Designing an antibody Fv against ZapA

The target is the cell division protein ZapA from Chitinophagales: MSETISINVTIGDRMYPLKIRAEDQLMVRKAEQLINQKYGDFQLRFSGQEKLDYLAMSALMNVVDLMKEHSESDGAASMVKEKLLKASQLIADGLRKV

The starting antibody Fv has these heavy and light chains: VH: DVKLVESGGGLVKPGGSLKLSCAASGFTGSYPADSWVRQTPEKRLEWVAIISNSGEVKYYSDSVKGRFTISRDNAKNTLYLQMSSLKSEDTAMYYCTRNGISSSYYFYIDYWGQGTSVTVSS VL: DIQMTQSPASLSASVGETVTITCRASGNLNNYLAWYQQKQGKSPQLLVYNADNLADGVPSRFSGSGSGTQYSLKINSLQPEDFGSYYCQHYHNGIQTFGGGTKLEIK

Modelled complex:
Amino acid sequence: MSETISINVTIGDRMYPLKIRAEDQLMVRKAEQLINQKYGDFQLRFSGQEKLDYLAMSALMNVVDLMKEHSESDGAASMVKEKLLKASQLIADGLRKV
Amino acid sequence: DVKLVESGGGLVKPGGSLKLSCAASGFTGSYPADSWVRQTPEKRLEWVAIISNSGEVKYYSDSVKGRFTISRDNAKNTLYLQMSSLKSEDTAMYYCTRNGISSSYYFYIDYWGQGTSVTVSS
Amino acid sequence: DIQMTQSPASLSASVGETVTITCRASGNLNNYLAWYQQKQGKSPQLLVYNADNLADGVPSRFSGSGSGTQYSLKINSLQPEDFGSYYCQHYHNGIQTFGGGTKLEIK
Repeated sequence: MSETISINVTIGDRMYPLKIRAEDQLMVRKAEQLINQKYGDFQLRFSGQEKLDYLAMSALMNVVDLMKEHSESDGAASMVKEKLLKASQLIADGLRKV
Repeated sequence: DVKLVESGGGLVKPGGSLKLSCAASGFTGSYPADSWVRQTPEKRLEWVAIISNSGEVKYYSDSVKGRFTISRDNAKNTLYLQMSSLKSEDTAMYYCTRNGISSSYYFYIDYWGQGTSVTVSS
Repeated sequence: DIQMTQSPASLSASVGETVTITCRASGNLNNYLAWYQQKQGKSPQLLVYNADNLADGVPSRFSGSGSGTQYSLKINSLQPEDFGSYYCQHYHNGIQTFGGGTKLEIK
């Protein structure tokens, strides 16, 4: 089918060796960047959380971004992101209590 | 060799504006945040602002909130500080800093630039 | 809203002495404290992070300690290159706070 290559992907502070199709490398590198940007944003906002919490918030916010359409309103998207940030804070607090 | 080089400082009158720039070079890998920290003539260190690598998360000290804006251009590896409504209390050496994060996910300053001097005087 | 008080503000010591600099906070820092050294005419440099972790390349004569609201930087067997200013720093949820600094002078 297509040529397979080996790359290293870093998520947060952990490296993952992957075998992927060569044609997917650019996309995988972009996904790595998007995950780590949201991960880092959450770390800046909320000191001292656990790795799972930072990763969960990154995943949630990236999925919300993917669900946007090209034509969607900036105001509506901003309101959804604000609600999700508040929800992620509640999830982080709940995980710590339980 | 890693370097953070600030520019744009100078003498300005109260109420005036300045834009500081910081060029980063030689760094490998990504850093989660960058900051501006200033040192007063009395040698006190004061945090000014911090920005995430994405540019989406920003925080300001209360002393500059509403007057200063931190920003970045990752394509140019450059950090900025737009200063407005300057006061004599803003007189300081302004350092560009690059933040690291500990294993407990708390930020500290990993690298400091050489500084650029800002004097606010009549 | 954490306030940090660093003491002493100035300290004179001889080469070979051991000195301790203290940083006290108005609230619990949970060990989220760093120490920086600033030599004359230079920018600050990281010495200690997370209260007791030495940064890479920092001599083992430096050590950080403390918990809660009180933290210390200890310098064993002072060397000529250790004279300068020292600052503690705390970070929490986007806010950085510095101590007032300690100037360490040769006597």

The site is a helical stretch of ZapA running from Gln37 to Arg45, the loop from Phe46 to Gln49, and the helix that follows. At the start, heavy-chain CDR-H2 lies against target Gln37, Asp41, Leu44 and Arg45, CDR-H3 meets Gln43, Leu44 and Tyr54, and light-chain CDR-L3 reaches Leu44 and Ser47. Residues are numbered sequentially along each chain, without an antibody numbering scheme.

All structures and outcomes here come from structure prediction, and no binding was measured. Each round makes substitutions in the baseline, the best design so far, and they are kept only if the variant ranks better.

1. What happens with heavy-chain S54Y in CDR-H2 and Y106H in CDR-H3? Result: the variant ranks worse. Ser54 packs against target Gln37 and hydrogen-bonds to Asp41, whereas tyrosine lies against Gln33 and Gln37 without that bond, a plausible cost. Heavy-chain Glu56 gains a salt bridge to target Lys38 but also approaches the like-charged Asp41. Neither residue at position 106 makes a stable contact.

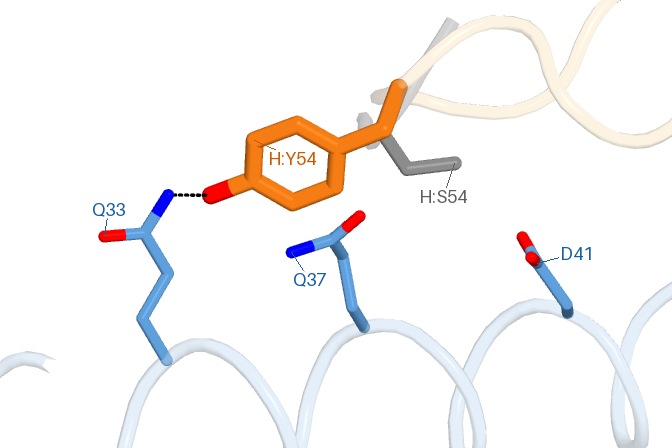
Heavy-chain S54Y near target Gln33, Gln37 and Asp41, with the old side chain gray, the new one orange and target residues blue. Throughout, dashed lines are the polar contacts of just the one model drawn; the discussion ignores those that don't recur across predictions.

2. How do heavy-chain V57R in CDR-H2 and I101H in CDR-H3 fare? Result: they rank far worse. Val57 rests on target Asp41, Leu44 and Arg45, and Ile101 on Gln43, but the variant has no reliable placement. Arginine might pair with Asp41, yet it also brings bulk and positive charge beside Arg45. Either substitution could be responsible.

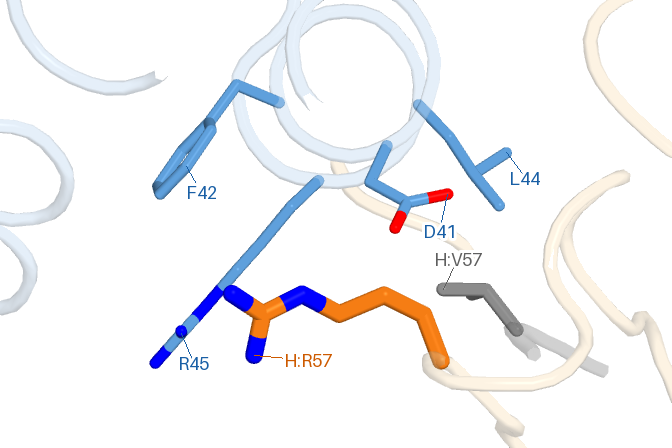
Heavy-chain V57R with target Asp41, Leu44 and Arg45.

3. What about heavy-chain S54L with light-chain H92F in CDR-L3? Result: predicted binding is greatly diminished. The model cannot dock the variant with confidence. Light-chain His92 only grazes target Ser47, so it has little contact to lose. Leucine, however, cannot supply the hydroxyl that Ser54 offers Asp41, which may matter as in round 1.

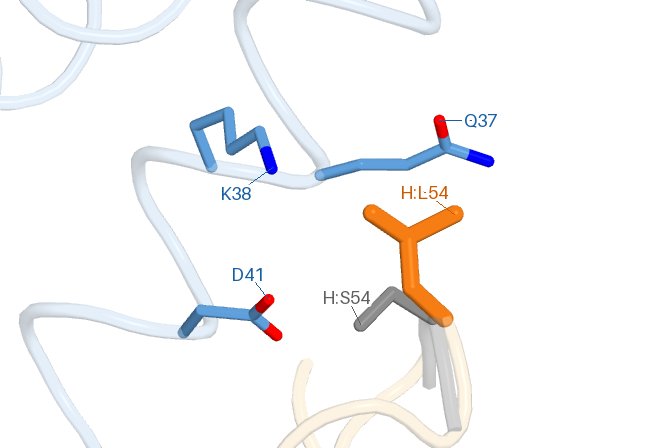
Heavy-chain S54L with target Gln37, Lys38 and Asp41.

4. What if light-chain Y91H and H92Y exchange neighboring residues in CDR-L3? Result: the variant ranks better and becomes the baseline. Tyr91 packs on target Leu44 and hydrogen-bonds to its backbone, while His91 merely brushes Leu44 and Ser47. In return, Tyr92 settles against Ser47, which His92 hardly reaches. The larger ring may suit the target loop, though the two effects cannot be separated.

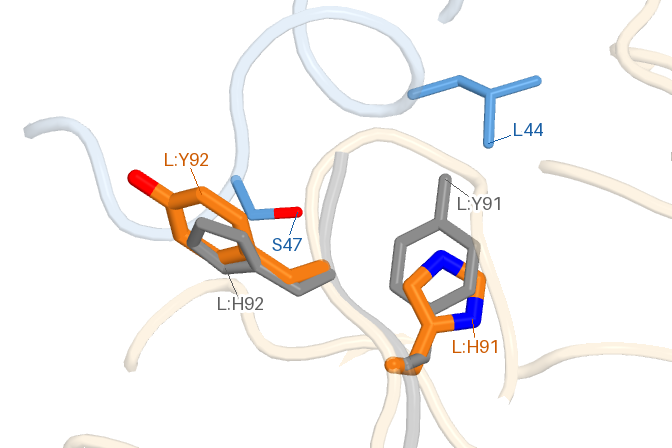
Light-chain Y91H and H92Y with target Leu44 and Ser47.

5. How does the design respond to heavy-chain E56L in CDR-H2 and light-chain G94W in CDR-L3? Result: it ranks far worse. No dependable binding mode emerges. Glu56 has only a glancing contact with target Asp41, but Gly94 forms a backbone-to-backbone hydrogen bond with Leu44. Such a close approach probably leaves little room for tryptophan.

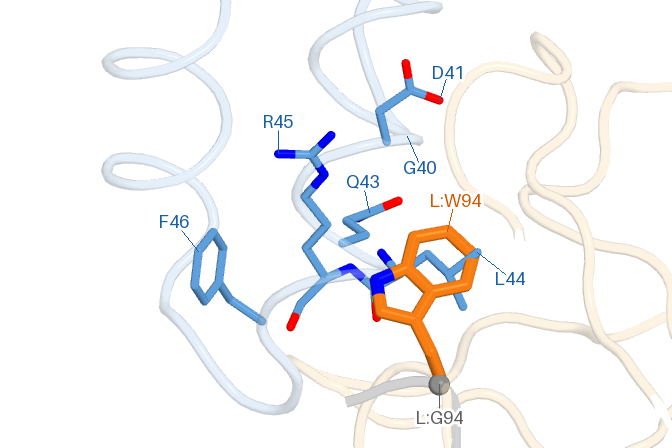
Light-chain G94W, with the variant laid onto the earlier design's pose, near target Gln43, Leu44 and Arg45.

6. What comes of the conservative heavy-chain substitutions S52T in CDR-H2 and I101V? Result: they are predicted to diminish binding sharply. In the baseline, Ser52 hydrogen-bonds to target Asp41 and Ile101 packs on Gln43, while the variant's placement is uncertain. Threonine keeps the hydroxyl, but its extra methyl group may crowd the site, and valine shortens the reach toward Gln43.

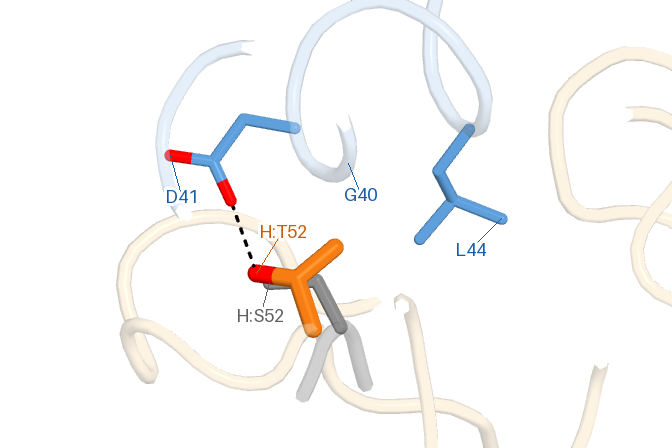
Heavy-chain S52T with target Gly40, Asp41 and Leu44.

7. Where do light-chain H91L and N93Q, both in CDR-L3, leave the design? Result: it ranks far worse. Asn93 packs on target Arg45 and hydrogen-bonds with Ser47, using the backbone of each residue. The longer glutamine keeps its own backbone bond to Ser47 but now bonds to the Arg45 backbone. Leu91 makes no lasting contact, and light-chain Gly94 loses its bond to Leu44. A new bond from heavy-chain Asn53 to target Gln37 evidently does not compensate.

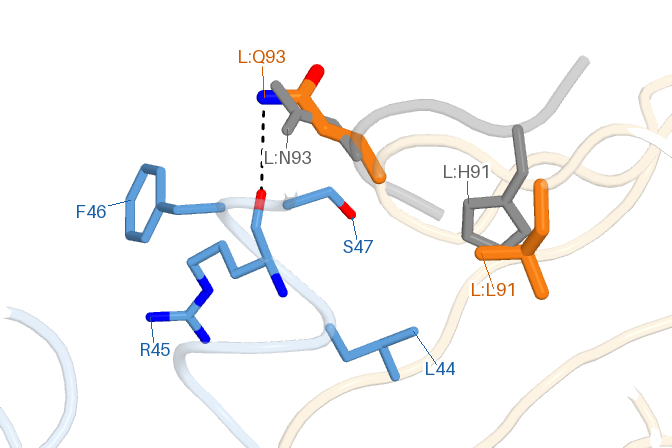
Light-chain N93Q and H91L with target Leu44, Arg45, Phe46 and Ser47.

8. What is the effect of heavy-chain Y105G in CDR-H3 with light-chain Y32I in CDR-L1? Result: the pair is predicted to boost binding and enters the baseline. Gly105 gives up the tyrosine's packing on target Lys51 and Tyr54 but keeps the backbone hydrogen bond with Gly48. Ile32 loses a faint contact with Gly48. Elsewhere, heavy-chain Ser52 now packs on Asp41 and Tyr59 on Leu44. Removing the rings may let the antibody seat better, though neither substitution can be credited alone.

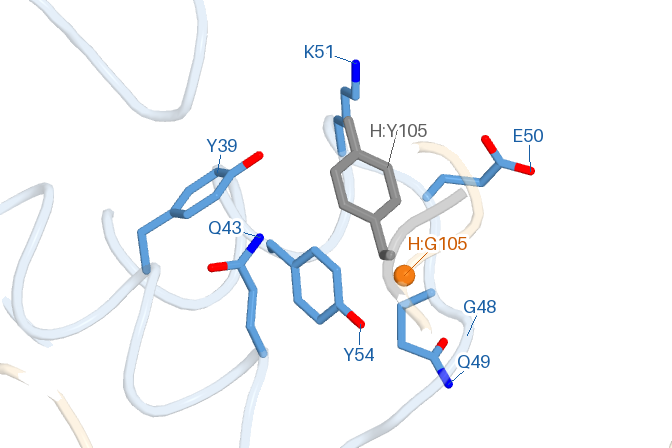
Heavy-chain Y105G with target Gly48, Lys51 and Tyr54.

9. How do heavy-chain Y106S and light-chain N93L compare with the baseline? Result: they rank far worse. Tyr106, which in this baseline covers target Ser47 and Gly48, gives way to a serine with no stable contact. Leu93 packs on Phe46 but lacks the asparagine's hydrogen bonds to Ser47. The heavy-chain Gly105 bond and light-chain Tyr92 packing also disappear, suggesting a loosened hold on the whole target loop.

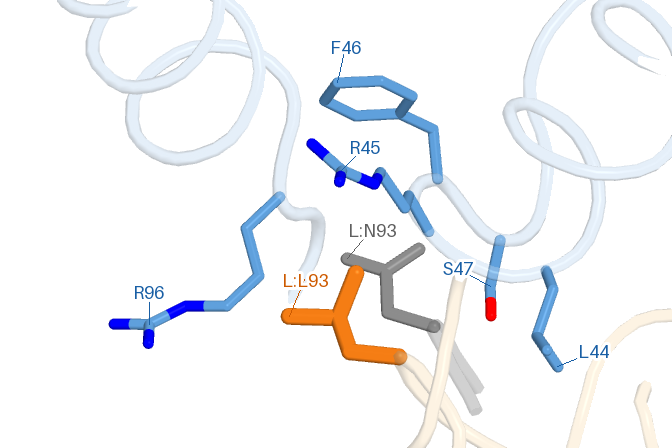
Light-chain N93L, with the old binder laid onto the new pose, near target Arg45, Phe46 and Ser47.

10. What happens when heavy-chain I101V is paired with light-chain N93Y? Result: the design ranks worse. Val101 still packs on target Gln43, hinting that Thr52 was the larger problem in round 6, albeit on another baseline. Tyr93 spreads over Arg45, Phe46 and Ser47 and keeps its own backbone bond, but loses the bond to the Ser47 backbone. Heavy-chain Ala33 also leaves Leu44.

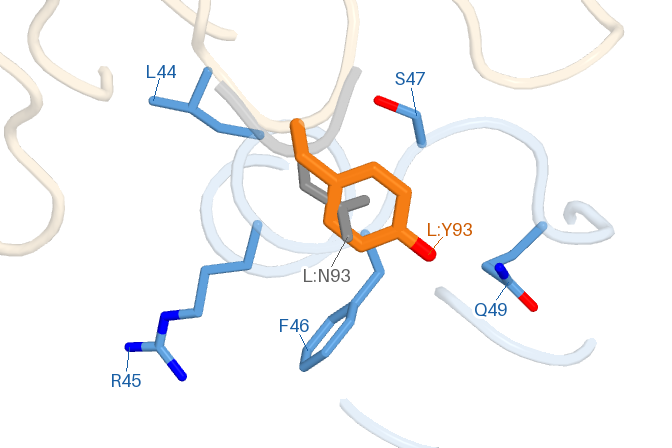
Light-chain N93Y with target Arg45, Phe46 and Ser47.

11. What if heavy-chain G105Y and light-chain Y92H restore the starting residues? Result: predicted binding falls steeply. The pose shifts, Tyr105 fails to keep the glycine's bond with target Gly48, and His92 only skims Ser47. Heavy-chain Ala33, Ser52 and Ile101 lose their packing, although Asn53 gains a bond to target Gln37. This supports Gly105 and Tyr92 as a pair without separating their contributions.

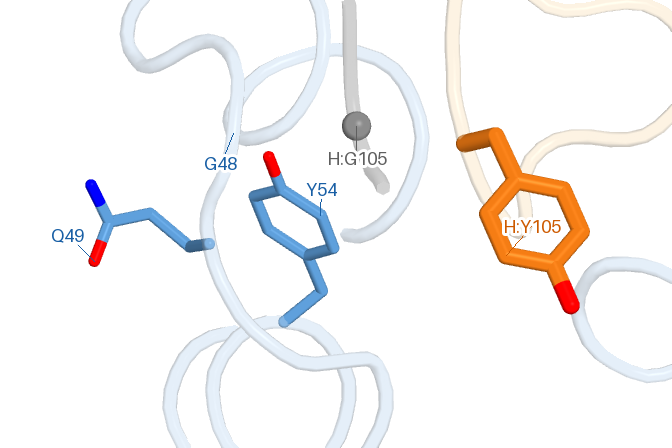
Heavy-chain G105Y with target Gly48, Gln49 and Tyr54.

12. How does heavy-chain S52A do alongside light-chain N93Y? Result: the combination ranks worse. Alanine still packs on target Asp41 but has no hydroxyl to bond with it. Tyr93 lies on Phe46 and Ser47, giving up Arg45 and the bond to the Ser47 backbone. Since round 10 also ranks worse with N93Y, the cost of S52A itself is unclear.

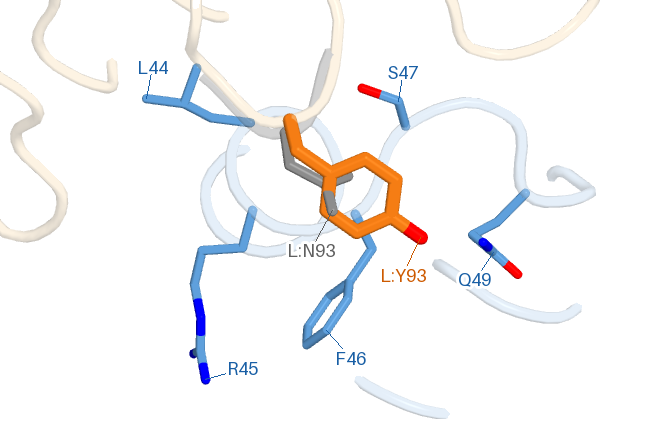
Light-chain N93Y beside target Arg45, Phe46 and Ser47.

13. What do heavy-chain Y59E in CDR-H2 and Y106L bring? Result: the variant ranks far worse. Tyr59 packs on target Leu44 and Tyr106 on Ser47 and Gly48, and neither replacement holds a contact. Glutamate is a poor partner for leucine, and Leu106 lacks a flat face to lay over the loop. Heavy-chain Ser103 gains a backbone bond to target Lys51, but the Ser52 packing and Gly105 bond are lost.

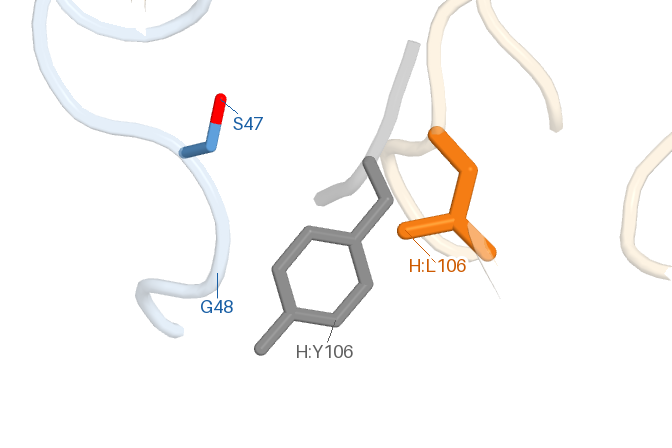
Heavy-chain Y106L with target Ser47 and Gly48.

14. What follows from heavy-chain Y106D and light-chain G94S? Result: a large drop in predicted binding. Ser94 keeps the glycine's backbone bond with target Leu44 and also bonds to that backbone through its side chain. Asp106, however, loses the tyrosine's packing on Ser47 and Gly48. Heavy-chain Val57 and Tyr59 come off Leu44, and Ser52 stops packing on Asp41. The lost packing seems to outweigh the added bond.

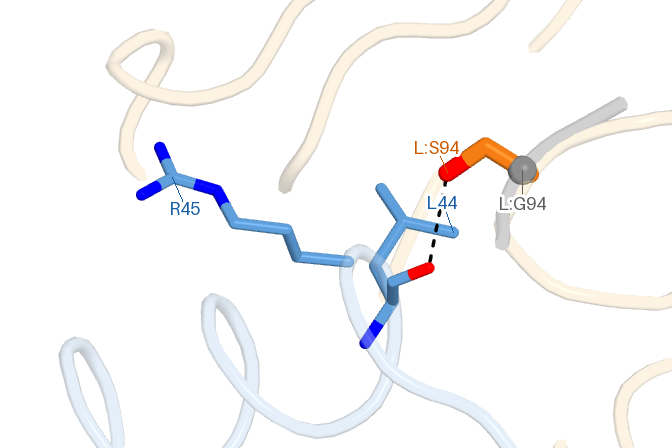
Light-chain G94S with target Leu44 and Arg45.

15. How does heavy-chain I51W in CDR-H2 combine with light-chain N93Y? Result: the pair ranks far worse. The model finds no convincing complex. Ile51 is only marginally in touch with target Leu44, but tryptophan could distort its own loop. Because N93Y still docks in rounds 10 and 12, Trp51 is the likelier cause of the lost pose.

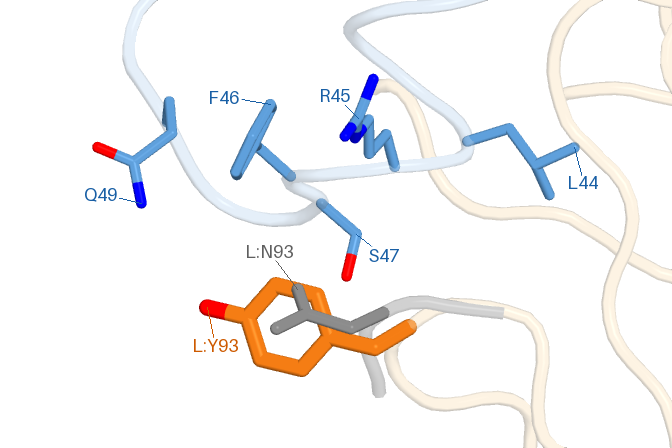
Light-chain N93Y near target Leu44, Arg45 and Ser47.

16. What about the hydrophobic CDR-H2 substitutions heavy-chain I50L and Y59M? Result: they are predicted to diminish binding greatly. Leu50 packs on target Leu44 as isoleucine does, but Met59 loses the tyrosine's contact there. Heavy-chain Ser52 packing on Asp41, the Gly105 bond to Gly48 and Tyr106 packing on Ser47 go too. Together with round 13, this suggests that position 59 benefits from a ring.

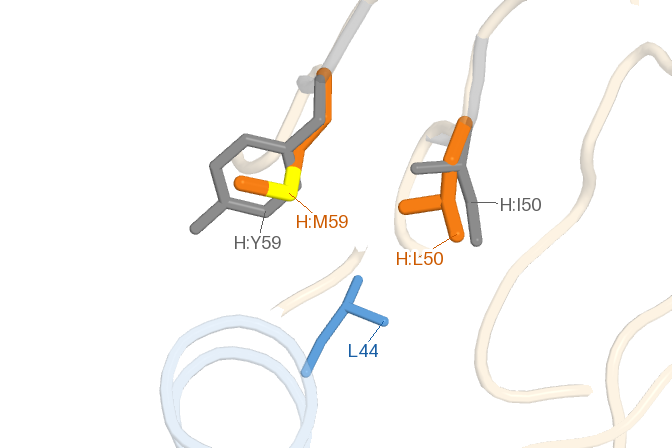
Heavy-chain I50L and Y59M, with the old binder laid onto the new pose, around target Leu44.

17. How do heavy-chain S103I in CDR-H3 and light-chain N93I perform? Result: they rank far worse. Ser103 has just a slight contact with target Lys51, and isoleucine has no stable one. Ile93 only brushes Leu44, Arg45 and Ser47, without the asparagine's hydrogen bonds, and light-chain Tyr92 slips off Ser47. A branched, nonpolar side chain appears ill matched to this exposed backbone.

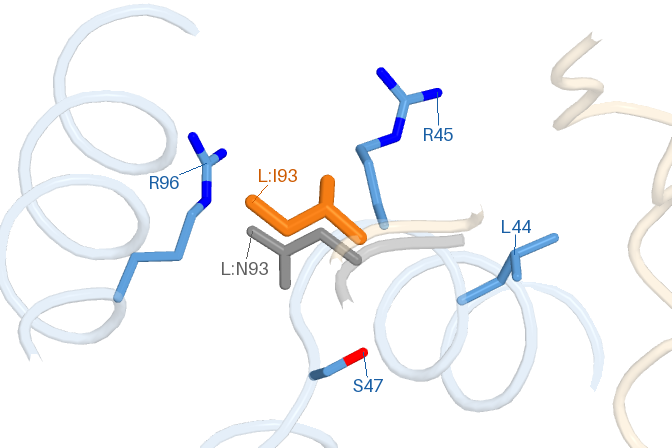
Light-chain N93I, with the old binder laid onto the new pose, near target Leu44, Arg45 and Ser47.

18. What happens with heavy-chain Y106L and light-chain N93H? Result: the design ranks far worse. His93 preserves the hydrogen bonding to target Ser47, bonds to the Arg45 backbone and packs on Phe46 and Ser47. Leu106, though, only grazes Gly48 where tyrosine covers Ser47 and Gly48, and heavy-chain Tyr59 leaves Leu44. The missing ring at 106 is a plausible cause, but histidine is not tested alone.

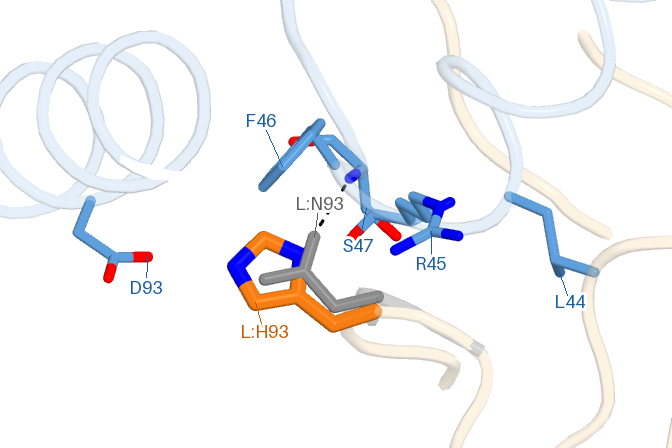
Light-chain N93H, with the old binder laid onto the new pose, near target Arg45, Phe46 and Ser47.

The best design is the baseline from round 8, carrying heavy-chain Y105G and light-chain Y32I, Y91H and H92Y. It ranks far better than the start, and its interface is predicted with confidence.

Its sequences are: VH: DVKLVESGGGLVKPGGSLKLSCAASGFTGSYPADSWVRQTPEKRLEWVAIISNSGEVKYYSDSVKGRFTISRDNAKNTLYLQMSSLKSEDTAMYYCTRNGISSSGYFYIDYWGQGTSVTVSS VL: DIQMTQSPASLSASVGETVTITCRASGNLNNILAWYQQKQGKSPQLLVYNADNLADGVPSRFSGSGSGTQYSLKINSLQPEDFGSYYCQHHYNGIQTFGGGTKLEIK

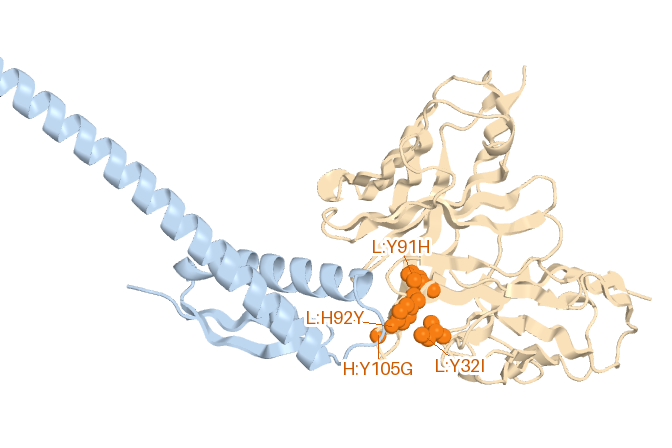
The final complex, with the target pale blue, the binder pale orange and side chains that differ from the start as orange spheres.

What does ZapA want from a binder? Since substitutions come in pairs, each preference is an inference. On the helix, the predictions favor hydrophobic and aromatic packing around target Leu44, supplied by heavy-chain Ala33, Ile50, Val57, Tyr59 and Phe107, with Ile101 and Phe107 against Gln43. Target Asp41 is best met by small hydroxyl side chains, heavy-chain Ser52 and Ser54.

Along the target loop, the predictions favor flat rings and backbone hydrogen bonds: heavy-chain Tyr106 over Ser47 and Gly48, light-chain Tyr92 against Ser47, and light-chain Asn93 bonding to Ser47. Glycines at heavy-chain 105 and light-chain 94 meet the backbone of target Gly48 and Leu44, respectively, and packing on Lys51 and Tyr54 appears dispensable.

The predictions argue against added bulk at heavy-chain 51, 52, 54 and 57 or light-chain 94, against removing the rings at heavy-chain 59 and 106, and against nonpolar replacements for light-chain Asn93. An extra hydrogen bond is not expected to help if the surrounding packing is lost.